The target was the flagellar motor switch protein FliN.

Target sequence: MAAKQAPKKEVADDIVEKAVAEQKDNFEQLQDVKVTLSMELGQTSKTLDEITEIGEQSLIELDKQVGDPVDVFINGKLFARGEVVTVSENFGVRLTEIVGKA

Starting minibinder: GDSMSFELSVEIDPDDPNRLIFRLRLIFNIVLKPEGDKLVAEGDDPKIGSFKMTIEIDPKTGEITVKIEATVKKEELRRLAQ

Folding the sequences together gives this model.
Amino acid sequence: MAAKQAPKKEVADDIVEKAVAEQKDNFEQLQDVKVTLSMELGQTSKTLDEITEIGEQSLIELDKQVGDPVDVFINGKLFARGEVVTVSENFGVRLTEIVGKA
Amino acid sequence: GDSMSFELSVEIDPDDPNRLIFRLRLIFNIVLKPEGDKLVAEGDDPKIGSFKMTIEIDPKTGEITVKIEATVKKEELRRLAQ
Repeated sequence: MAAKQAPKKEVADDIVEKAVAEQKDNFEQLQDVKVTLSMELGQTSKTLDEITEIGEQSLIELDKQVGDPVDVFINGKLFARGEVVTVSENFGVRLTEIVGKA
Repeated sequence: GDSMSFELSVEIDPDDPNRLIFRLRLIFNIVLKPEGDKLVAEGDDPKIGSFKMTIEIDPKTGEITVKIEATVKKEELRRLAQ
């Protein structure tokens, strides 16, 4: 069972695709895969003057609300967008991304 | 191993060199482990939240599916947002 890598269209991190390909090629030799997953929770901008007046407290105002898209990064590269949801009164993100096929 | 943390990054606004853009990110350093024909990682931090990530290949179609679920405790998020 082997799969060819998809073209570089809407396909995220090469590391994810490579790990899957290695799993298919070496079925009897499964290996751990290390990734860094990140999600942007919000952003703000400040002028240099405003920054020099920021004392010991962070003044980052988050601009994300339930239903807003959230950028998801794998190993520093934009992978896909998830959606902010509410999960048992917690702030959550859910993503299912189909990544190429053979 | 697995870890969960917050990262603040700073970059210059490309449209205004006197302005900086600050981005708050939730970072997971993950080790996906084989479980059958899937790669799986999951973790739970009592202060920050939880996550689960799965990479799966559909044996019938060859499609590669990446599933990511994460939650952040509202109390922790509010503290960071100030």

All structures and binding outcomes here were computed, and none was measured.

## Design 1: position 22

The first design put aspartate in place of the binder's Phe22, whose ring lay against target Thr44, Lys46, Ile51 and Ile60. The substitution made predicted binding much weaker. No reliable complex emerged, probably because a small, charged group was a poor match for that largely nonpolar patch.

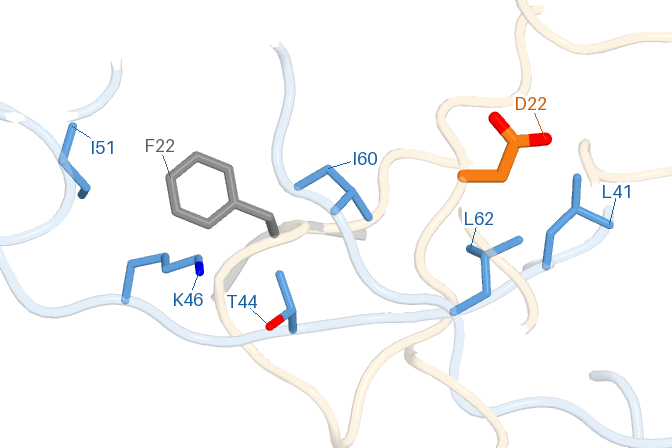
Aspartate (orange) in place of Phe22 (gray), overlaid on the starting pose, with target residues including Ile51 and Ile60 in blue. The close-ups each come from a single predicted structure, whose polar contacts are dashed; some don't hold up in repeat predictions, and the text doesn't count them.

## Design 2: positions 18, 64 and 72

Alanine replaced the binder's Asn18, methionine Ile64 and histidine Val72. The old residues made backbone hydrogen bonds to target Leu48, to Val99 and Gly100, and to Phe91, respectively; Ile64 also touched target Val20 and Val99. Under these substitutions, computed affinity moved downward. The pose was uncertain, and no single change could be blamed.

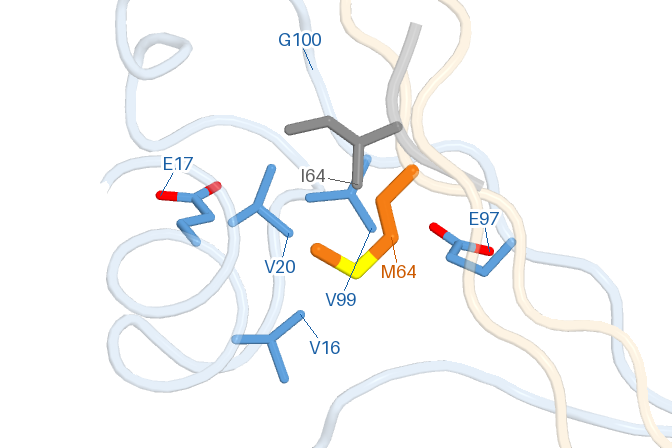
Methionine in place of Ile64, overlaid on the starting pose near target Val20, Val99 and Gly100.

## Design 3: position 32

Aspartate went in place of the binder's Leu32, which paired backbones with target Val33 and rested against Val33 and Val35. With it, the model showed far looser binding and no dependable pose. A carboxylate would likely pay heavily to shed its water beside those valines.

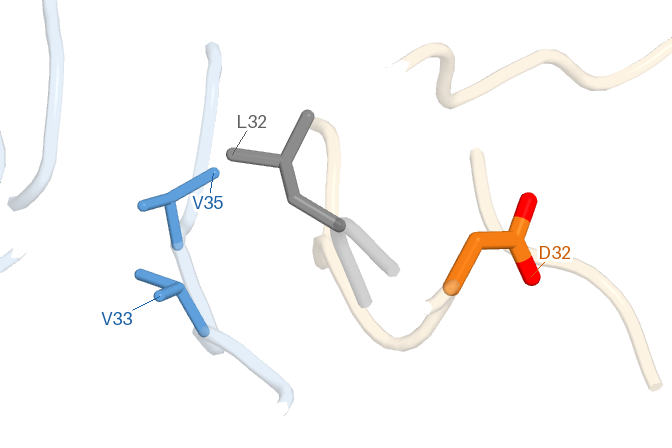
Aspartate in place of Leu32, overlaid on the starting pose beside target Val33 and Val35.

## Design 4: positions 33, 70 and 72

Arginine replaced the binder's Lys33, proline Ala70 and threonine Val72. Lys33 formed a salt bridge with target Asp32, Ala70 touched target Met39 and paired backbones with Val93, and Val72 paired with target Phe91. In predicted binding, this was a large step backward from the template, the best design so far. No convincing pose remained. Proline in a paired strand was a suspect, though this design could not separate the changes.

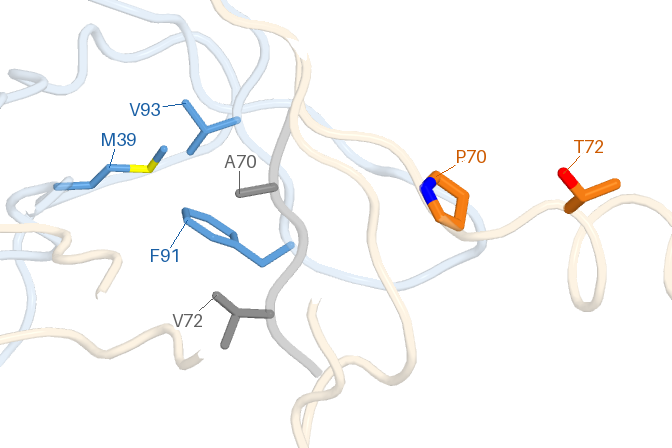
Proline and threonine in place of Ala70 and Val72, overlaid on the starting pose near target Met39, Phe91 and Val93.

## Design 5: position 51

Leucine was put in place of the binder's Phe51, which had no persistent target contact. Predicted affinity held about steady. The leucine also stayed clear of the target, and minor gains and losses elsewhere apparently balanced. The template was unchanged.

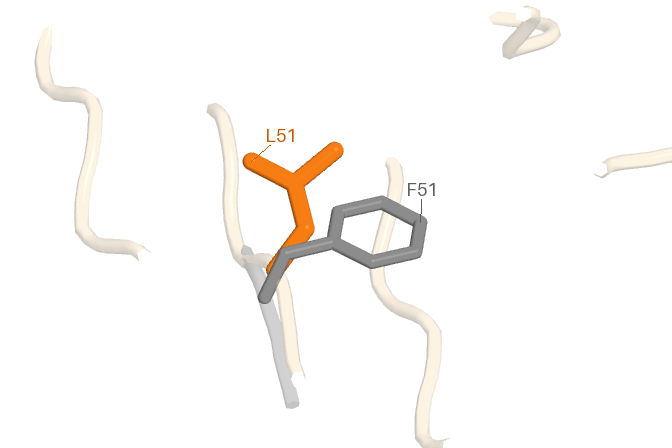
Leucine in place of Phe51, with no target residue near enough to draw.

## Design 6: position 34

Isoleucine took the place of the binder's Pro34, which sat against target Leu30 and Gln31. Once it was introduced, modelled binding weakened sharply, and the placement became unreliable. Both side chains are nonpolar, so proline's compact ring or its restraint on the backbone may have been what mattered.

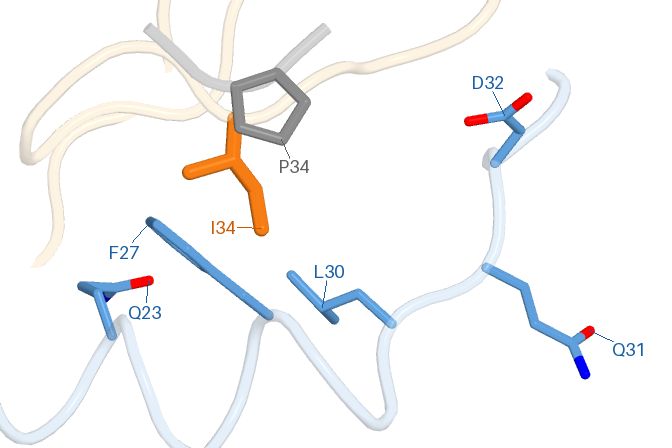
Isoleucine in place of Pro34, with target Phe27, Leu30 and Gln31.

## Design 7: position 70

This design carried only proline in place of the binder's Ala70, the neighbor of target Met39 and backbone partner of Val93. The substitution made predicted binding weaker, with no trustworthy pose. Proline lacks an amide hydrogen and fits strands poorly, so it probably disrupted the pairing. The drop was smaller than in design 4, suggesting that the other substitutions there added to the damage.

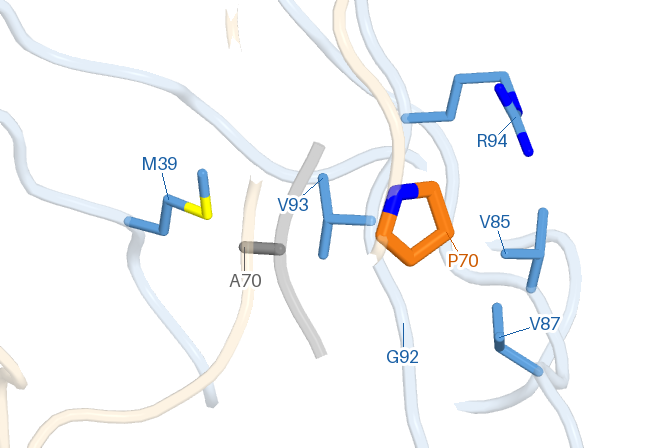
Proline in place of Ala70, overlaid on the starting pose near target Met39 and Val93.

## Design 8: position 26

Valine went in place of the binder's Leu26, which paired backbones with target Met39 and touched Leu41. Under this substitution, computed affinity moved upward, and the design became the template. Valine kept those interactions and also packed against Met39, while the binder's Lys74 gained hydrogen bonds to the backbone of target Val87 and Ser88. Valine's preference for strands and its shorter reach may have seated this segment better.

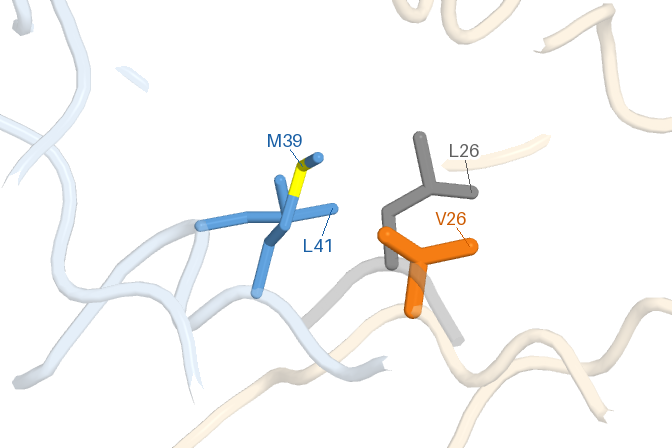
Valine in place of Leu26, beside target Met39 and Leu41.

## Design 9: position 64

Threonine replaced the binder's Ile64, which in the new template touched target Glu17, Val20 and Val99 and paired backbones with Val99. The prediction was for looser binding. Threonine kept only the Val20 contact, and the binder's neighboring Glu63 left target Ile98. The smaller, more polar side chain seemed to hold this end of the strand less well in this template.

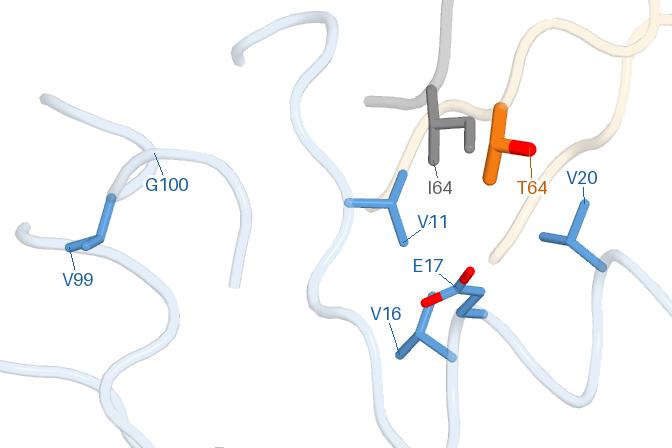
Threonine in place of Ile64, with target Glu17, Val20 and Val99.

## Design 10: position 32

Valine was tried in place of the binder's Leu32, which lay against target Val33 and Val35. For predicted binding, this was a long step back from the template, and no reliable pose was found. Since valine is nonpolar, charge alone could not explain this position's sensitivity; leucine's length probably mattered too.

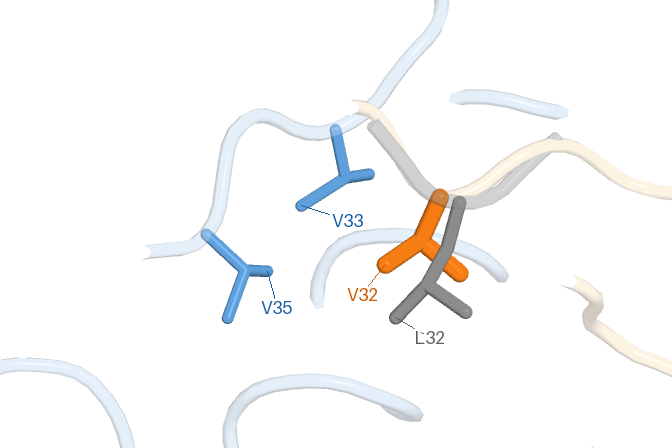
Valine in place of Leu32, beside target Val33 and Val35.

## Design 11: positions 39, 69 and 82

Lysine replaced the binder's Leu39, glutamine Glu69 and lysine Gln82. Leu39 touched target Gln23 and Val33, Glu69 formed a salt bridge with target Arg94, and Gln82 only grazed target Glu56 through Ser58. Expected affinity went down steeply. Lys82 hydrogen-bonded to the backbone of target Gly55 and Glu56, but positions 39 and 69 lost their hold on the target. Losing both nonpolar packing and a charge pair plausibly outweighed the new contacts, though no change was tested alone.

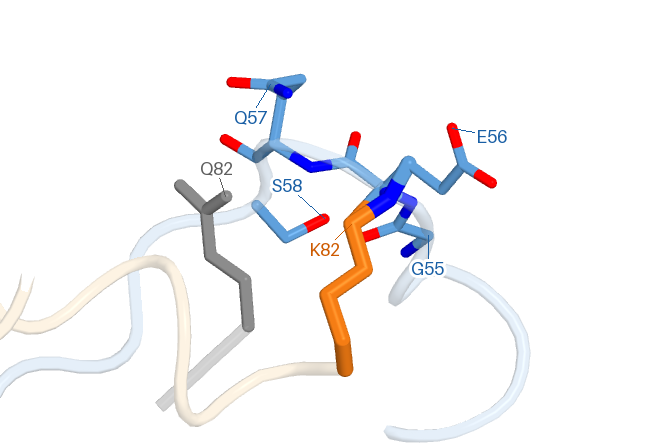
Lysine in place of Gln82, near target Gly55, Glu56, Gln57 and Ser58.

## Design 12: position 32

Phenylalanine went in place of the binder's Leu32, alongside target Val33 and Val35. With it introduced, modelled binding weakened greatly, again without a dependable pose. Charged, smaller and larger replacements had all fared badly, which suggested a site matched closely to leucine's shape and nonpolar character.

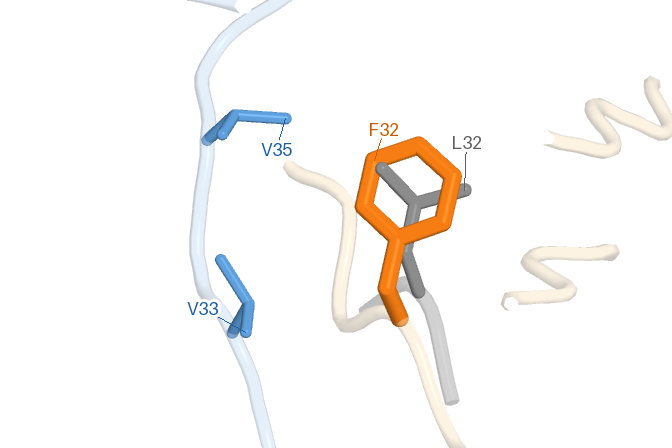
Phenylalanine in place of Leu32, beside target Val33 and Val35.

## Design 13: position 24

Asparagine replaced the binder's Leu24, which paired backbones with target Leu41 and Gly42. This made predicted binding weaker. The pairing survived and asparagine touched target Ile60, but the binder's Arg25 lost its salt bridge to target Glu40, and its Ile64 no longer paired with target Val99. A polar amide was probably ill suited to the surroundings of target Ile60 and Leu62.

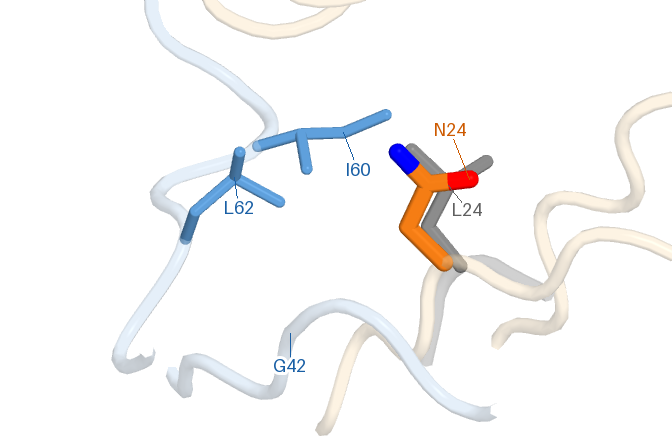
Asparagine in place of Leu24, with target Gly42, Ile60 and Leu62.

## Design 14: positions 8, 65 and 68

Lysine replaced the binder's Leu8, valine Thr65 and methionine Ile68. Leu8 touched target Ile60, Thr65 merely brushed target Thr96 through Ile98, and Ile68 packed against target Leu37 and Leu95 while pairing backbones with Leu95. Under these substitutions, computed affinity moved upward, and all three entered the template. Lys8 still touched Ile60, Val65 remained peripheral, and Met68 additionally reached target Met39 and Val72. This design alone could not show which change helped.

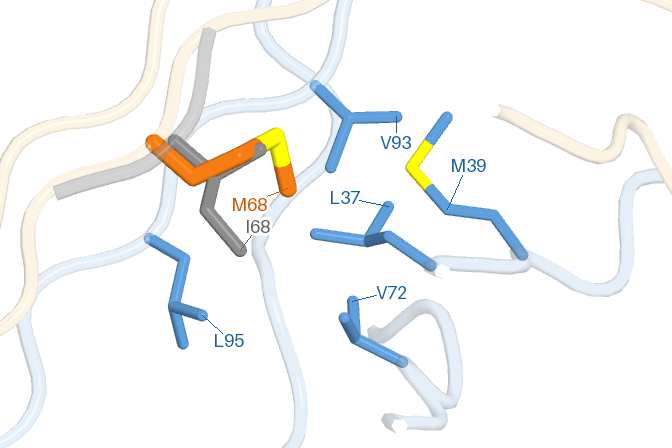
Methionine in place of Ile68, among target Leu37, Met39, Val72 and Leu95.

## Design 15: position 68

Isoleucine returned in place of the binder's Met68, which touched target Leu37, Met39, Val72 and Leu95. The model showed tighter binding, and this became the template. Isoleucine gave up Met39 and Val72 but kept the rest, including the Leu95 pairing. A stiffer, strand-favoring side chain was apparently worth more than extra reach, so the previous gain likely came from position 8 or 65.

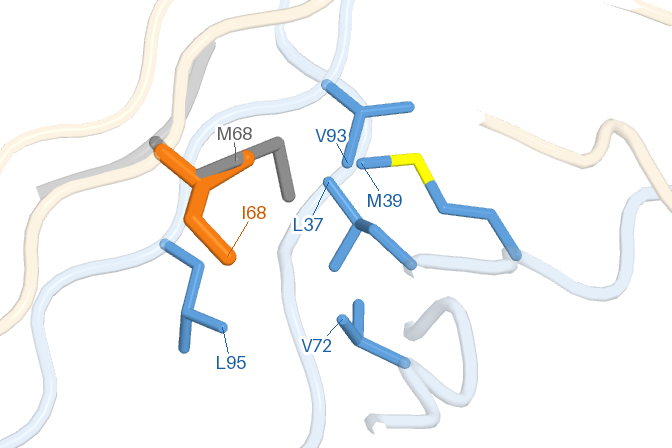
Isoleucine in place of Met68, among target Leu37, Met39, Val72 and Leu95.

## Design 16: position 64

Threonine was again put in place of the binder's Ile64, which now touched target Val20 and Val99 through Ala102 and paired backbones with Val99 and Gly100. In predicted binding, it was neither a clear gain nor a loss, and the template stood. Contacts with target Gly100 through Ala102 disappeared, but the Val20 and Val99 contacts survived. Unlike in design 9, the Val99 pairing held, which may explain why threonine was tolerated here.

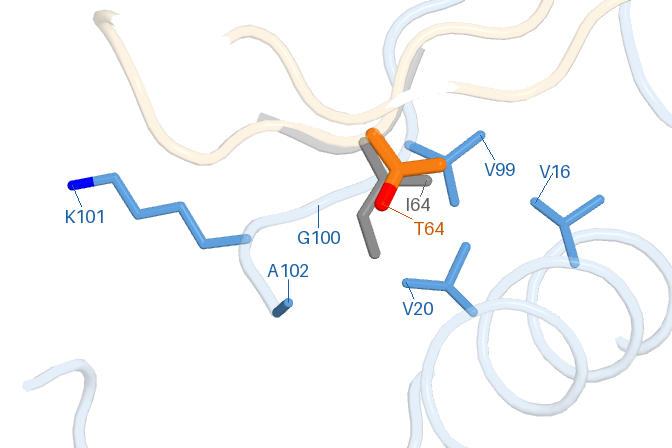
Threonine in place of Ile64, with target Val20 and Val99 through Ala102.

## Design 17: position 65

Threonine returned in place of the binder's Val65, which only skimmed target Thr96 through Ile98. Predicted affinity held roughly steady, and the template kept valine. Threonine was just as peripheral. That left Lys8 as the likeliest source of the gain in design 14, although its unchanged contact with target Ile60 offered no explanation.

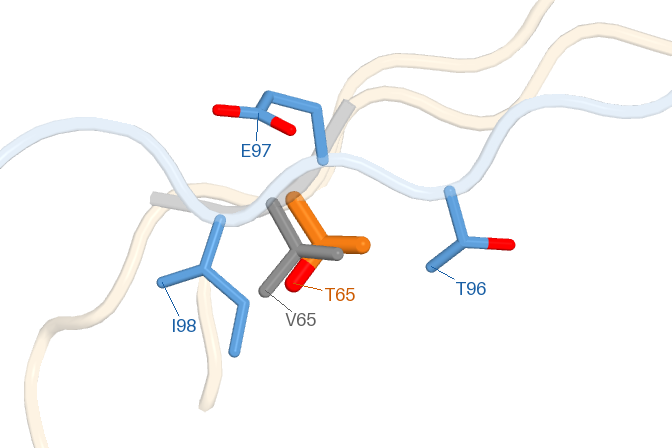
Threonine in place of Val65, near target Thr96, Glu97 and Ile98.

## The best design

Design 15 was the best overall, with a confidently modelled interface and far stronger predicted binding than the start. It carried lysine in place of Leu8, valine in place of Leu26 and valine in place of Thr65.

Final sequence: GDSMSFEKSVEIDPDDPNRLIFRLRVIFNIVLKPEGDKLVAEGDDPKIGSFKMTIEIDPKTGEIVVKIEATVKKEELRRLAQ

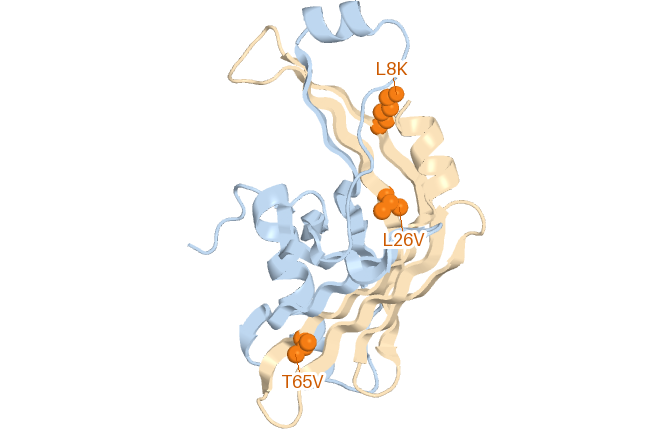
The final complex, with the target in pale blue, the binder in pale orange and the substituted side chains as orange spheres.

## What FliN wanted from a binder

The predictions favored a binder that paired strands with the target in two places: binder residues 20 to 32 along target Lys46 back to Val33, and binder residues 64 to 72 along target Gly100 back to Phe91.

On the first strand, they favored nonpolar side chains of particular sizes: Phe22 against target Ile51 and Ile60, Leu24 near Ile60, Val26 against Met39 and Leu41, and Leu32 at Val33, with Pro34 against Leu30 and Gln31. On the second, they preferred Ile68 to methionine against target Leu37 and Leu95, and Ala70 to proline beside Met39. Isoleucine was the safer choice at binder position 64, while positions 51 and 65 tolerated conservative changes. Lys8 was favored indirectly, and the binder's Leu39 and its Glu69 salt bridge to target Arg94 seemed worth keeping, though they were only changed together.

The predictions argued against polar or charged groups at binder positions 22, 24 and 32, against resizing Leu32 or replacing Pro34, and against proline within the stretch paired with target Val93. Extra contacts did not by themselves bring stronger predicted binding.